The target is a VOC domain-containing protein from Actinomycetota.

Target sequence: MEIKGIVWVGTATDRYDEAVAFFRDVLGLDVFHESPNLTVLRTGSGEWVEVFGPGHEHFGEFDRGPVVEFLVDDVPAARAELEARGVAFLHEDHSWNGYTWAHFRGPDGNIYGITSGPYRGGEAA

Starting binder: GPQLASKRPPESRTARELADTVEFLKKLLAVNKKNPAATPETIAEVERSIRENERLAREKEAEERRQ

In silico complex, binder last:
């Protein structure tokens, strides 16, 4: 597999409003979608930053700082390569509307992931 | 990946949750149509998801009004 970059960052925090305001107002990221416990922001290159509040379904799953996802061409194939090298994945591959991703813990105990989908190359609105 | 993608089945979601999904998908569709990395199959998948979520949202809204 080839790691083609980092295209998605997610952070779960009980300081939800402050975190969203930081990414939106201080860093100037584009707010792409906003709901009670989930905000999706995008960089100028189309990379995603997601912020989750305590009521979000996945809040407790992101238990150690921000999660980053590495872009690959084929998540199932990359997963198989990583598993052969001893990486333990946290759950089955997720797929949604042309996006695929899977999370694993690194040797430092932090959560990382691999993903595929049209993150880069889209214009911010 | 997109964390709006819930593991809960769509029929277990509220009308508001389904409507929020539709709004996200519509914005995503617009961006992906301009993105060379988005395949025609991916575009079609998003379009189908919009239609299905819109249908479910209407059905769930009617159900919630009866309760």
């Amino acid at each position: 597999m080839e790691i083609k970059g980092i295209v998605w960052v997610g952070t779960a925090t009980d300081r939800y409003d402050e975190a969203v305001a930081f990414f939106r107002d201080v860093l100037g990221l584009d707010v792409f979608h906003e709901s009670p416990n989930l905000t999706v922001l995008r960089t100028g290159s189309g990379e995603w930053v997601e912020v989750f509040g305590p009521g979000h379904e996945h809040f407790g799953e992101f238990d150690r700082g921000p999660v980053v996802e590495f872009l690959v061409d084929d998540v199932p194939a990359a997963r198989a390569e990583l598993e052969a090298r001893g990486v333990a994945f946290l759950h089955e591959d997720h797929s949604w509307n042309g996006y695929t991703w899977a999370h694993f813990r690194g040797p430092d105990g932090n959560i990382y992931g691999i993903t595929s989908g049209p993150y880069r190359g889209g214009e911010a609105a | 990946g997109p964390q709006l993608a819930s593991k809960r089945p769509p029929e277990s979601r509220t009308a508001r949750e389904l409507a929020d999904t539709v709004e996200f998908l519509k914005k995503l569709l617009a961006v992906n149509k301009k993105n060379p990395a988005a395949t025609p199959e991916t575009i079609a998948e998003v379009e189908r998801s919009i239609r299905e979520n819109e249908r479910l949202a209407r059905e769930k809204e009617a159900e919630e009004r009866r309760q």

All structures and outcomes here were computed rather than measured, with the effect of each change inferred from how a predicted interface scored.

The first variant, P2I+E45M, was computed to be highly unfavorable. In the starting design, the binder's P2 sat in the N-terminal loop against the target's W48, W96, Y99 and W101, while E45, in the second helix, hydrogen-bonded to the backbone of the target's N97. Isoleucine lacks proline's compact ring, and methionine lacks glutamate's polar tip. The variant could not be placed reliably on the target, and either change may have been responsible.

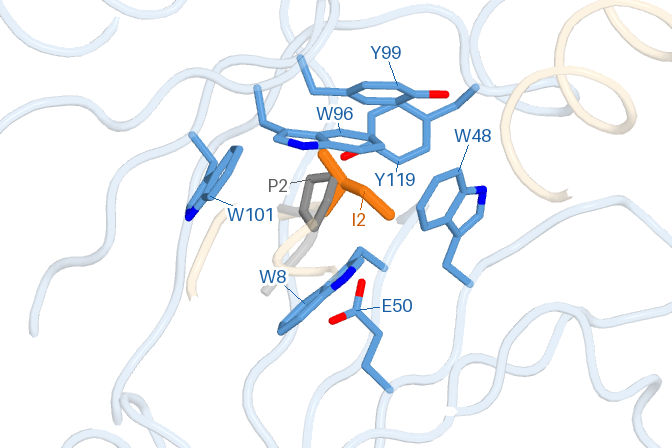
P2I near the target's W48, W96, Y99 and W101, with the old side chain in gray, the new one in orange and target residues in blue. These views use one predicted model apiece and draw its polar contacts as dashes; a bond that most other predictions lack is treated as absent in the text.

With F24L, predicted affinity fell sharply. From the binder's first helix, F24 had rested against the target's F32, H33, W48 and W96. Leucine is also hydrophobic, yet it left the binding mode uncertain, suggesting that this aromatic cluster needs the size and flat face of a phenyl ring.

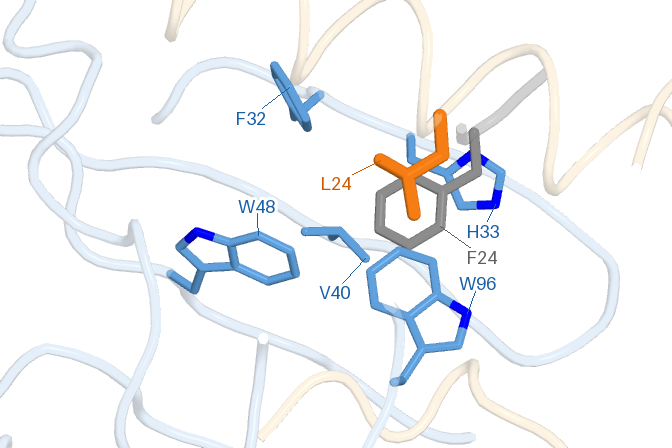
F24L among the target's F32, H33, V40, W48 and W96.

V31K+N35Q was far inferior by the score. The binder's V31, in the first helix, had touched the target's F32, and N35, in the following loop, had hydrogen-bonded to the target backbone at P118 and R120. No dependable complex emerged. Lysine may have brought a positive charge too near the target's R42, or the longer glutamine may have upset the hydrogen bonds, but the pair did not separate these possibilities.

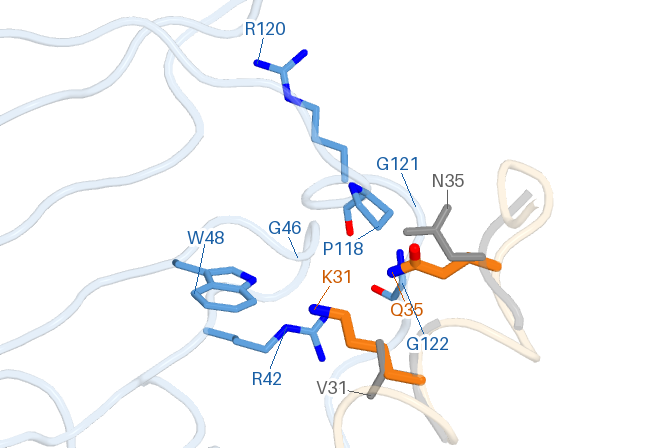
V31K+N35Q laid onto the parent's pose, near the target's R42, W48, P118 and R120.

D20H+T42I gave a predicted gain and became the parent. In the first helix, D20 had only grazed the target's H33 and S35, whereas histidine lay against S35 and P36, plausibly because its ring offered more surface. In the second helix, I42 kept threonine's contact with the target's G98. The binder's N-terminal loop also gained contacts: Q3 with the target's F62, and A5 and K7 with its H58. Neither change could be credited alone.

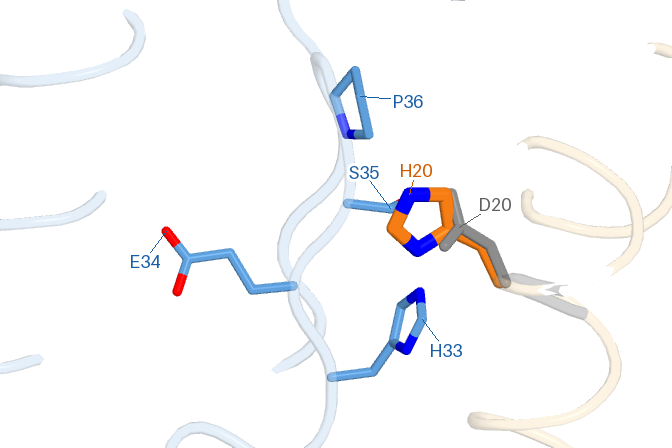
D20H beside the target's H33, E34, S35 and P36.

F24I+L25Y was expected to be a much weaker binder. In the parent, F24 contacted the target's aromatic cluster and V40, and the neighboring L25 lay on the target's W96 and N97. The variant had no trustworthy placement. Losing the phenyl ring could have been enough, as with F24L, so little could be learned about tyrosine at position 25.

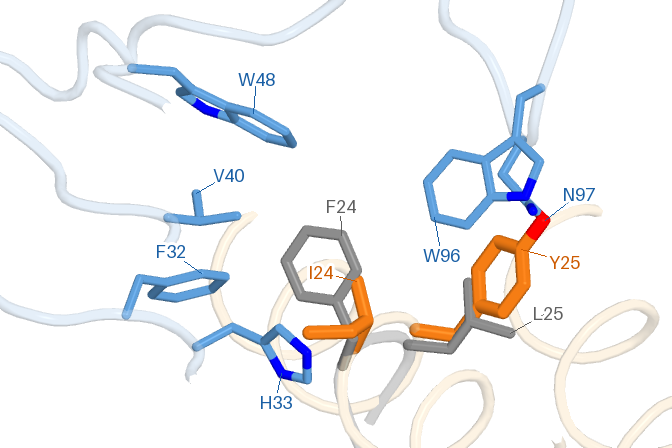
F24I+L25Y laid onto the parent's pose, by the target's F32, H33, W48, W96 and N97.

Predicted affinity rose with V46T, which was carried forward into the new parent. Valine and threonine, similar in shape, both merely brushed the target's N97 from the second helix, so local contacts did not explain the gain. The differences appeared in the binder's first helix, where L28 reached the target's F32, and N32 hydrogen-bonded to the target's Y99 and met P118. The added hydroxyl may have subtly altered how the helices settled.

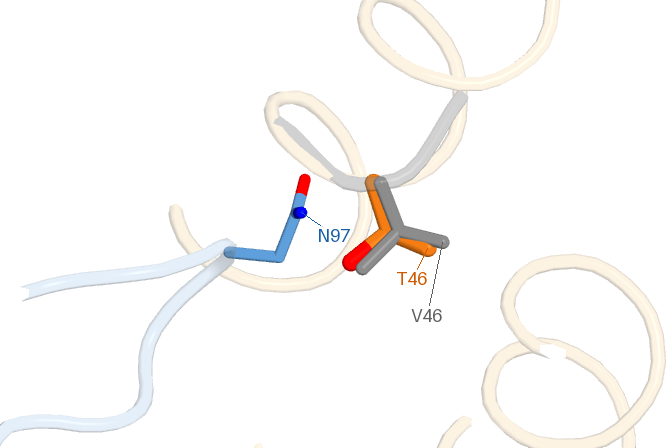
V46T next to the target's N97.

R13K+V31D left the score essentially unchanged, and the parent was kept. The binder's loop position 13 had no persistent contact with either side chain. D31 still touched the target's F32 and, although it lost G122, formed a salt bridge with the target's R42. That pairing may have only offset the lost contact and the cost of taking a charge out of water.

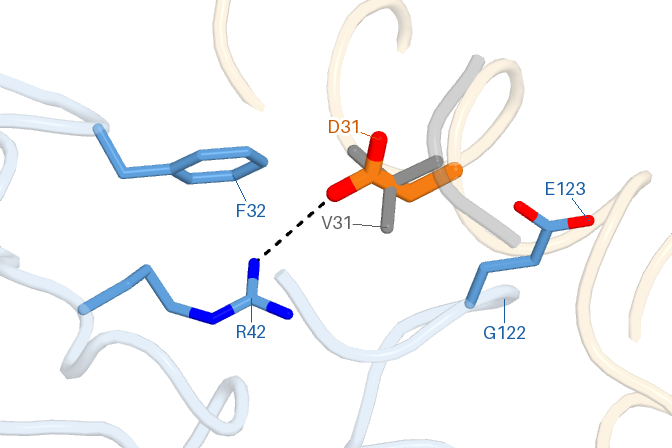
V31D near the target's F32, R42, G122 and E123.

Q3M was computed to be about neutral. In the binder's N-terminal loop, Q3 had lain against the target's W8, E50, F52, H58 and F62. Methionine traded F62 for W101 and retained the backbone hydrogen bonds to the target's E50 and H56. A long, flexible side chain seemed sufficient here, with or without an amide.

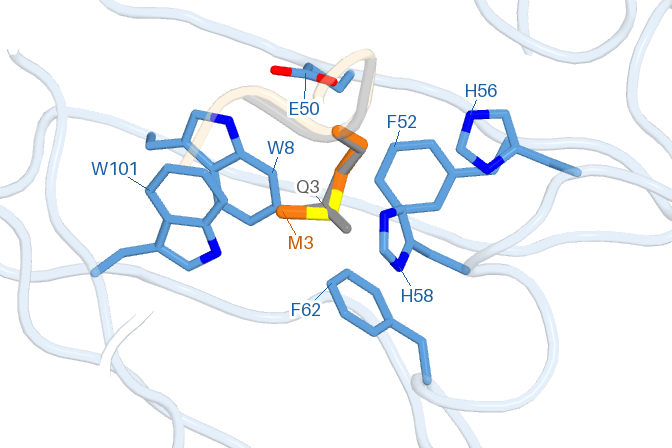
Q3M among the target's W8, E50, F52, H58, F62 and W101.

For K7S+K27L, predicted affinity held steady. In the loop, serine gave up lysine's salt bridge to the target's E61 and its contact with H58, but kept the backbone hydrogen bond to E57 and added another bond to that residue. In the first helix, L27 lost lysine's hydrogen bond to the target's F32 backbone while resting on F32 and H33. The new contacts may have balanced the old, and neither change was retained.

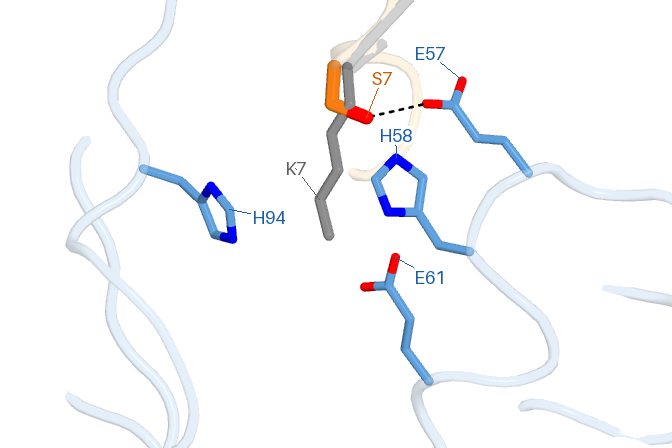
K7S near the target's E57, H58 and E61.

A38R brought a predicted loss. In the loop between the binder's helices, alanine had fitted against the target's P118, but arginine found no lasting partner. The binder's A37 also lost P118, and N35 lost its hydrogen bond to that residue's backbone and its contact with the target's G122. A long, charged side chain probably kept this loop from lying close to the target.

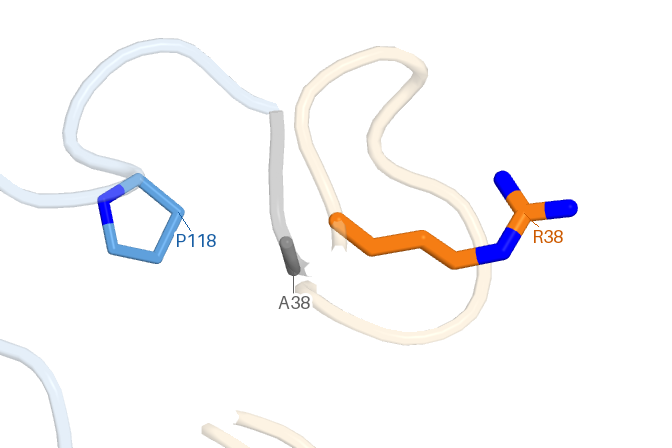
A38R beside the target's P118.

Q3M+A57L scored about level with the parent, which stayed in place. This time M3 kept all of glutamine's contacts and added the target's W101, while the binder's I42 picked up the target's P118. Position 57, in the second helix, had no regular target contact as alanine or leucine. Extra contacts evidently did not guarantee a predicted gain.

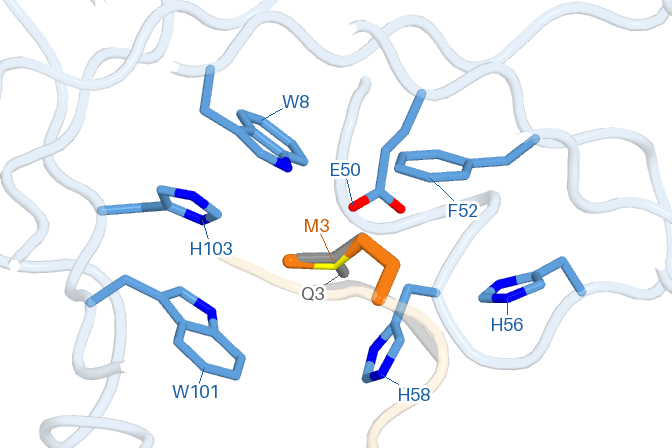
Q3M near the target's W8, E50, F52, H58 and W101.

A large predicted loss followed F24I+A37E, and no convincing complex was obtained. Isoleucine again removed the binder's ring from the target's aromatic cluster, while glutamate put a charge where the loop residue A37 had touched the target's P118. The earlier results at position 24 made F24I the likelier cause, although A37E may have contributed.

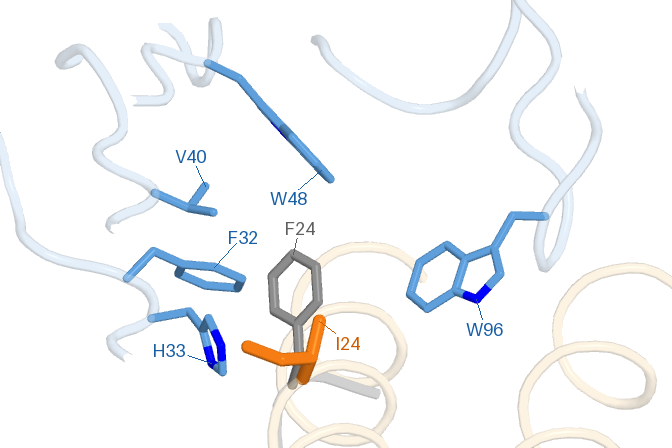
F24I laid onto the parent's pose, among the target's F32, H33, V40, W48 and W96.

A37L made no appreciable difference to predicted affinity and was not adopted. Leucine rested on the target's P118 just as alanine had. This loop position apparently had room for a larger nonpolar group but offered it no new partner.

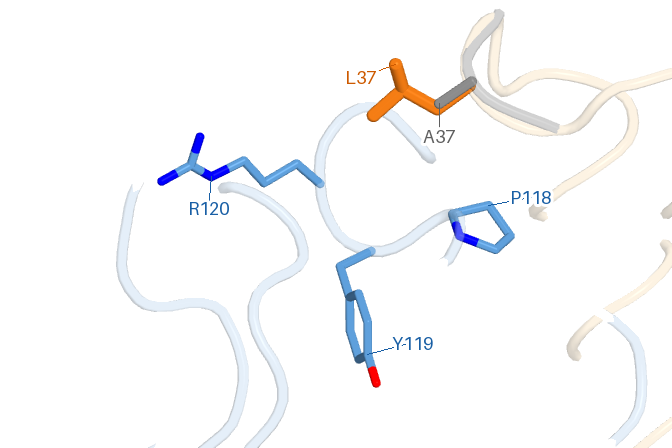
A37L by the target's P118, Y119 and R120.

P2T was computed to be strongly unfavorable. Threonine kept the target's W48 and W96 and even hydrogen-bonded to its E50, but lost Y99 and W101. Next door, the binder's Q3 came away from the target's W8 and F62 and no longer packed against E50. Proline probably both filled the aromatic pocket and shaped the backbone for its neighbor, a reading that also fitted P2I+E45M.

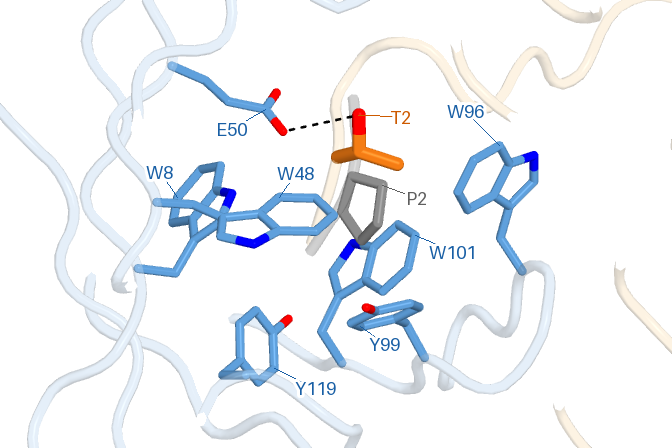
P2T among the target's W48, E50, W96, Y99 and W101.

N32L was expected to bind more weakly. Leucine, in the binder's first helix, still met the target's P118 but could not reproduce asparagine's hydrogen bond to the target's Y99. Contacts shifted elsewhere too: the binder's L28 lost the target's W48, and N35 and A37 lost their interactions with P118. New contacts from the binder's L4, V31 and T46 did not compensate, suggesting that the amide helped hold the helix and following loop in register.

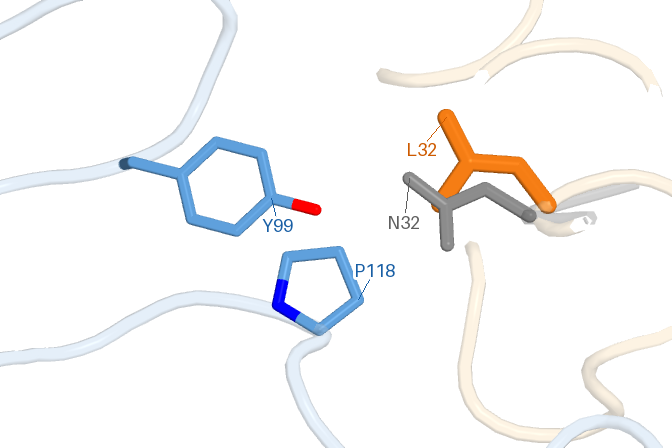
N32L beside the target's Y99 and P118.

By the score, F24S+I42S was markedly inferior. The binder's S24 hydrogen-bonded to the target's H33 but abandoned F32, V40, W48 and W96, and S42 only skimmed the target's N97 and G98. Although the binder's L4 and H20 gained contacts, Q3 lost the target's W8 and F62 and its hydrogen bond to H56. Emptying the site at position 24 probably did much of the damage, though the changes were not separated.

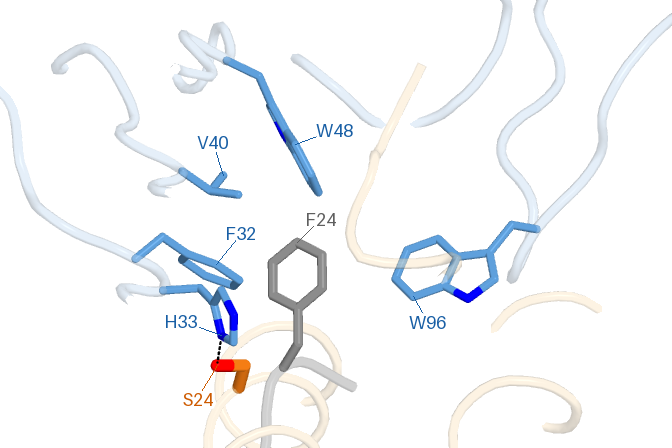
F24S among the target's F32, H33, V40, W48 and W96.

Predicted affinity fell with R8V+E45F. The binder's loop residue R8 had lain against the target's E57, which valine scarcely reached, while F45 touched the target's N97 as glutamate had. Removing a positive charge beside E57 or placing a hydrophobic ring on the polar N97 could each have been costly.

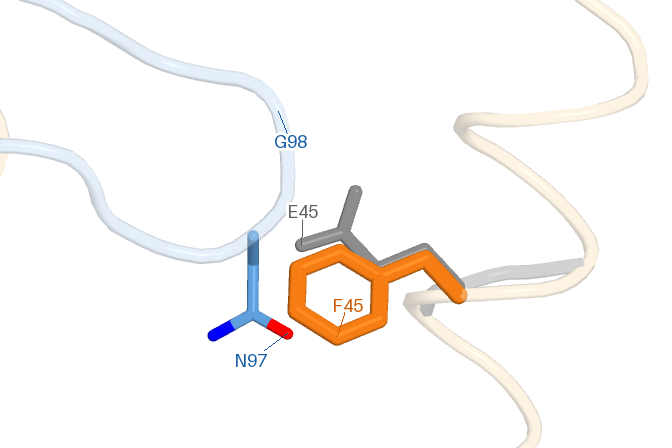
E45F next to the target's N97 and G98.

K34Y was neither superior nor inferior by the score. At the end of the binder's first helix, lysine had made only glancing contact with the target's G121 and E123, and tyrosine made no consistent contact. The adjacent N35 lost its hydrogen bond to the target's P118 backbone without an evident penalty. Position 34 seemed peripheral, and the parent was retained.

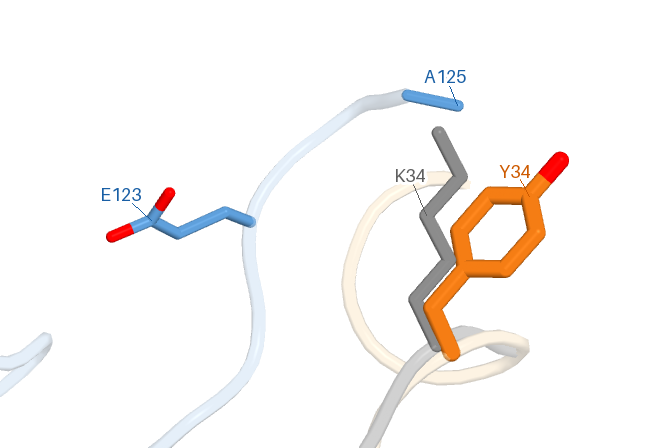
K34Y near the target's E123 and A125.

N35Q was expected to bind about as well as the parent and was not kept. Glutamine preserved the binder loop's hydrogen bonds to the target backbone at P118 and R120, and lay against P118 and G121 instead of G121 and G122. Either amide seemed to serve. This pointed to V31K as the likelier problem in V31K+N35Q, although that variant had a different parent.

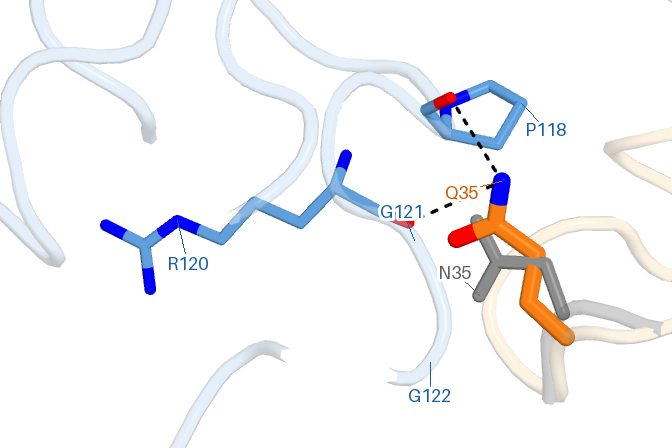
N35Q beside the target's P118, R120, G121 and G122.

The best design overall carried D20H+T42I+V46T. It was far superior to the starting design by the score, and its interface was predicted with confidence.

Final binder: GPQLASKRPPESRTARELAHTVEFLKKLLAVNKKNPAATPEIIAETERSIRENERLAREKEAEERRQ

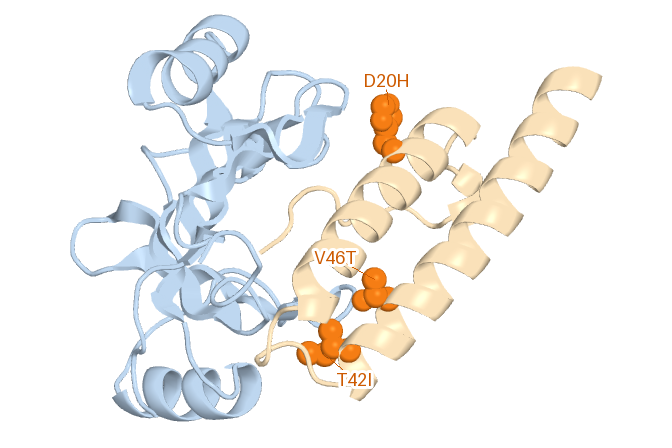
The final complex, with the target in pale blue, the binder in pale orange and the side chains that differ from the start as orange spheres.

For this target, the predictions favored two ring-shaped anchors on the binder: P2 against the target's W48, W96, Y99 and W101, and F24 against its F32, H33, V40, W48 and W96. Every variant that replaced either suffered a large predicted loss. Around these anchors, they favored a long side chain such as glutamine or methionine at binder position 3, asparagine at 32 to hydrogen-bond with the target's Y99, an amide at 35 facing the target backbone, and a small residue at 38 beside the target's P118. The predicted gains came from the edges of the interface, with H20 and I42 together and then T46.

Binder positions 7, 13, 27, 34, 37 and 57 tolerated at least one replacement without benefit, as did 31 with aspartate. The predictions argued against aliphatic or small polar substitutes for the anchors, leucine at 32 and arginine at 38. Less certainly, they discouraged lysine at 31 near the target's R42, and making positions 8 and 45 hydrophobic together.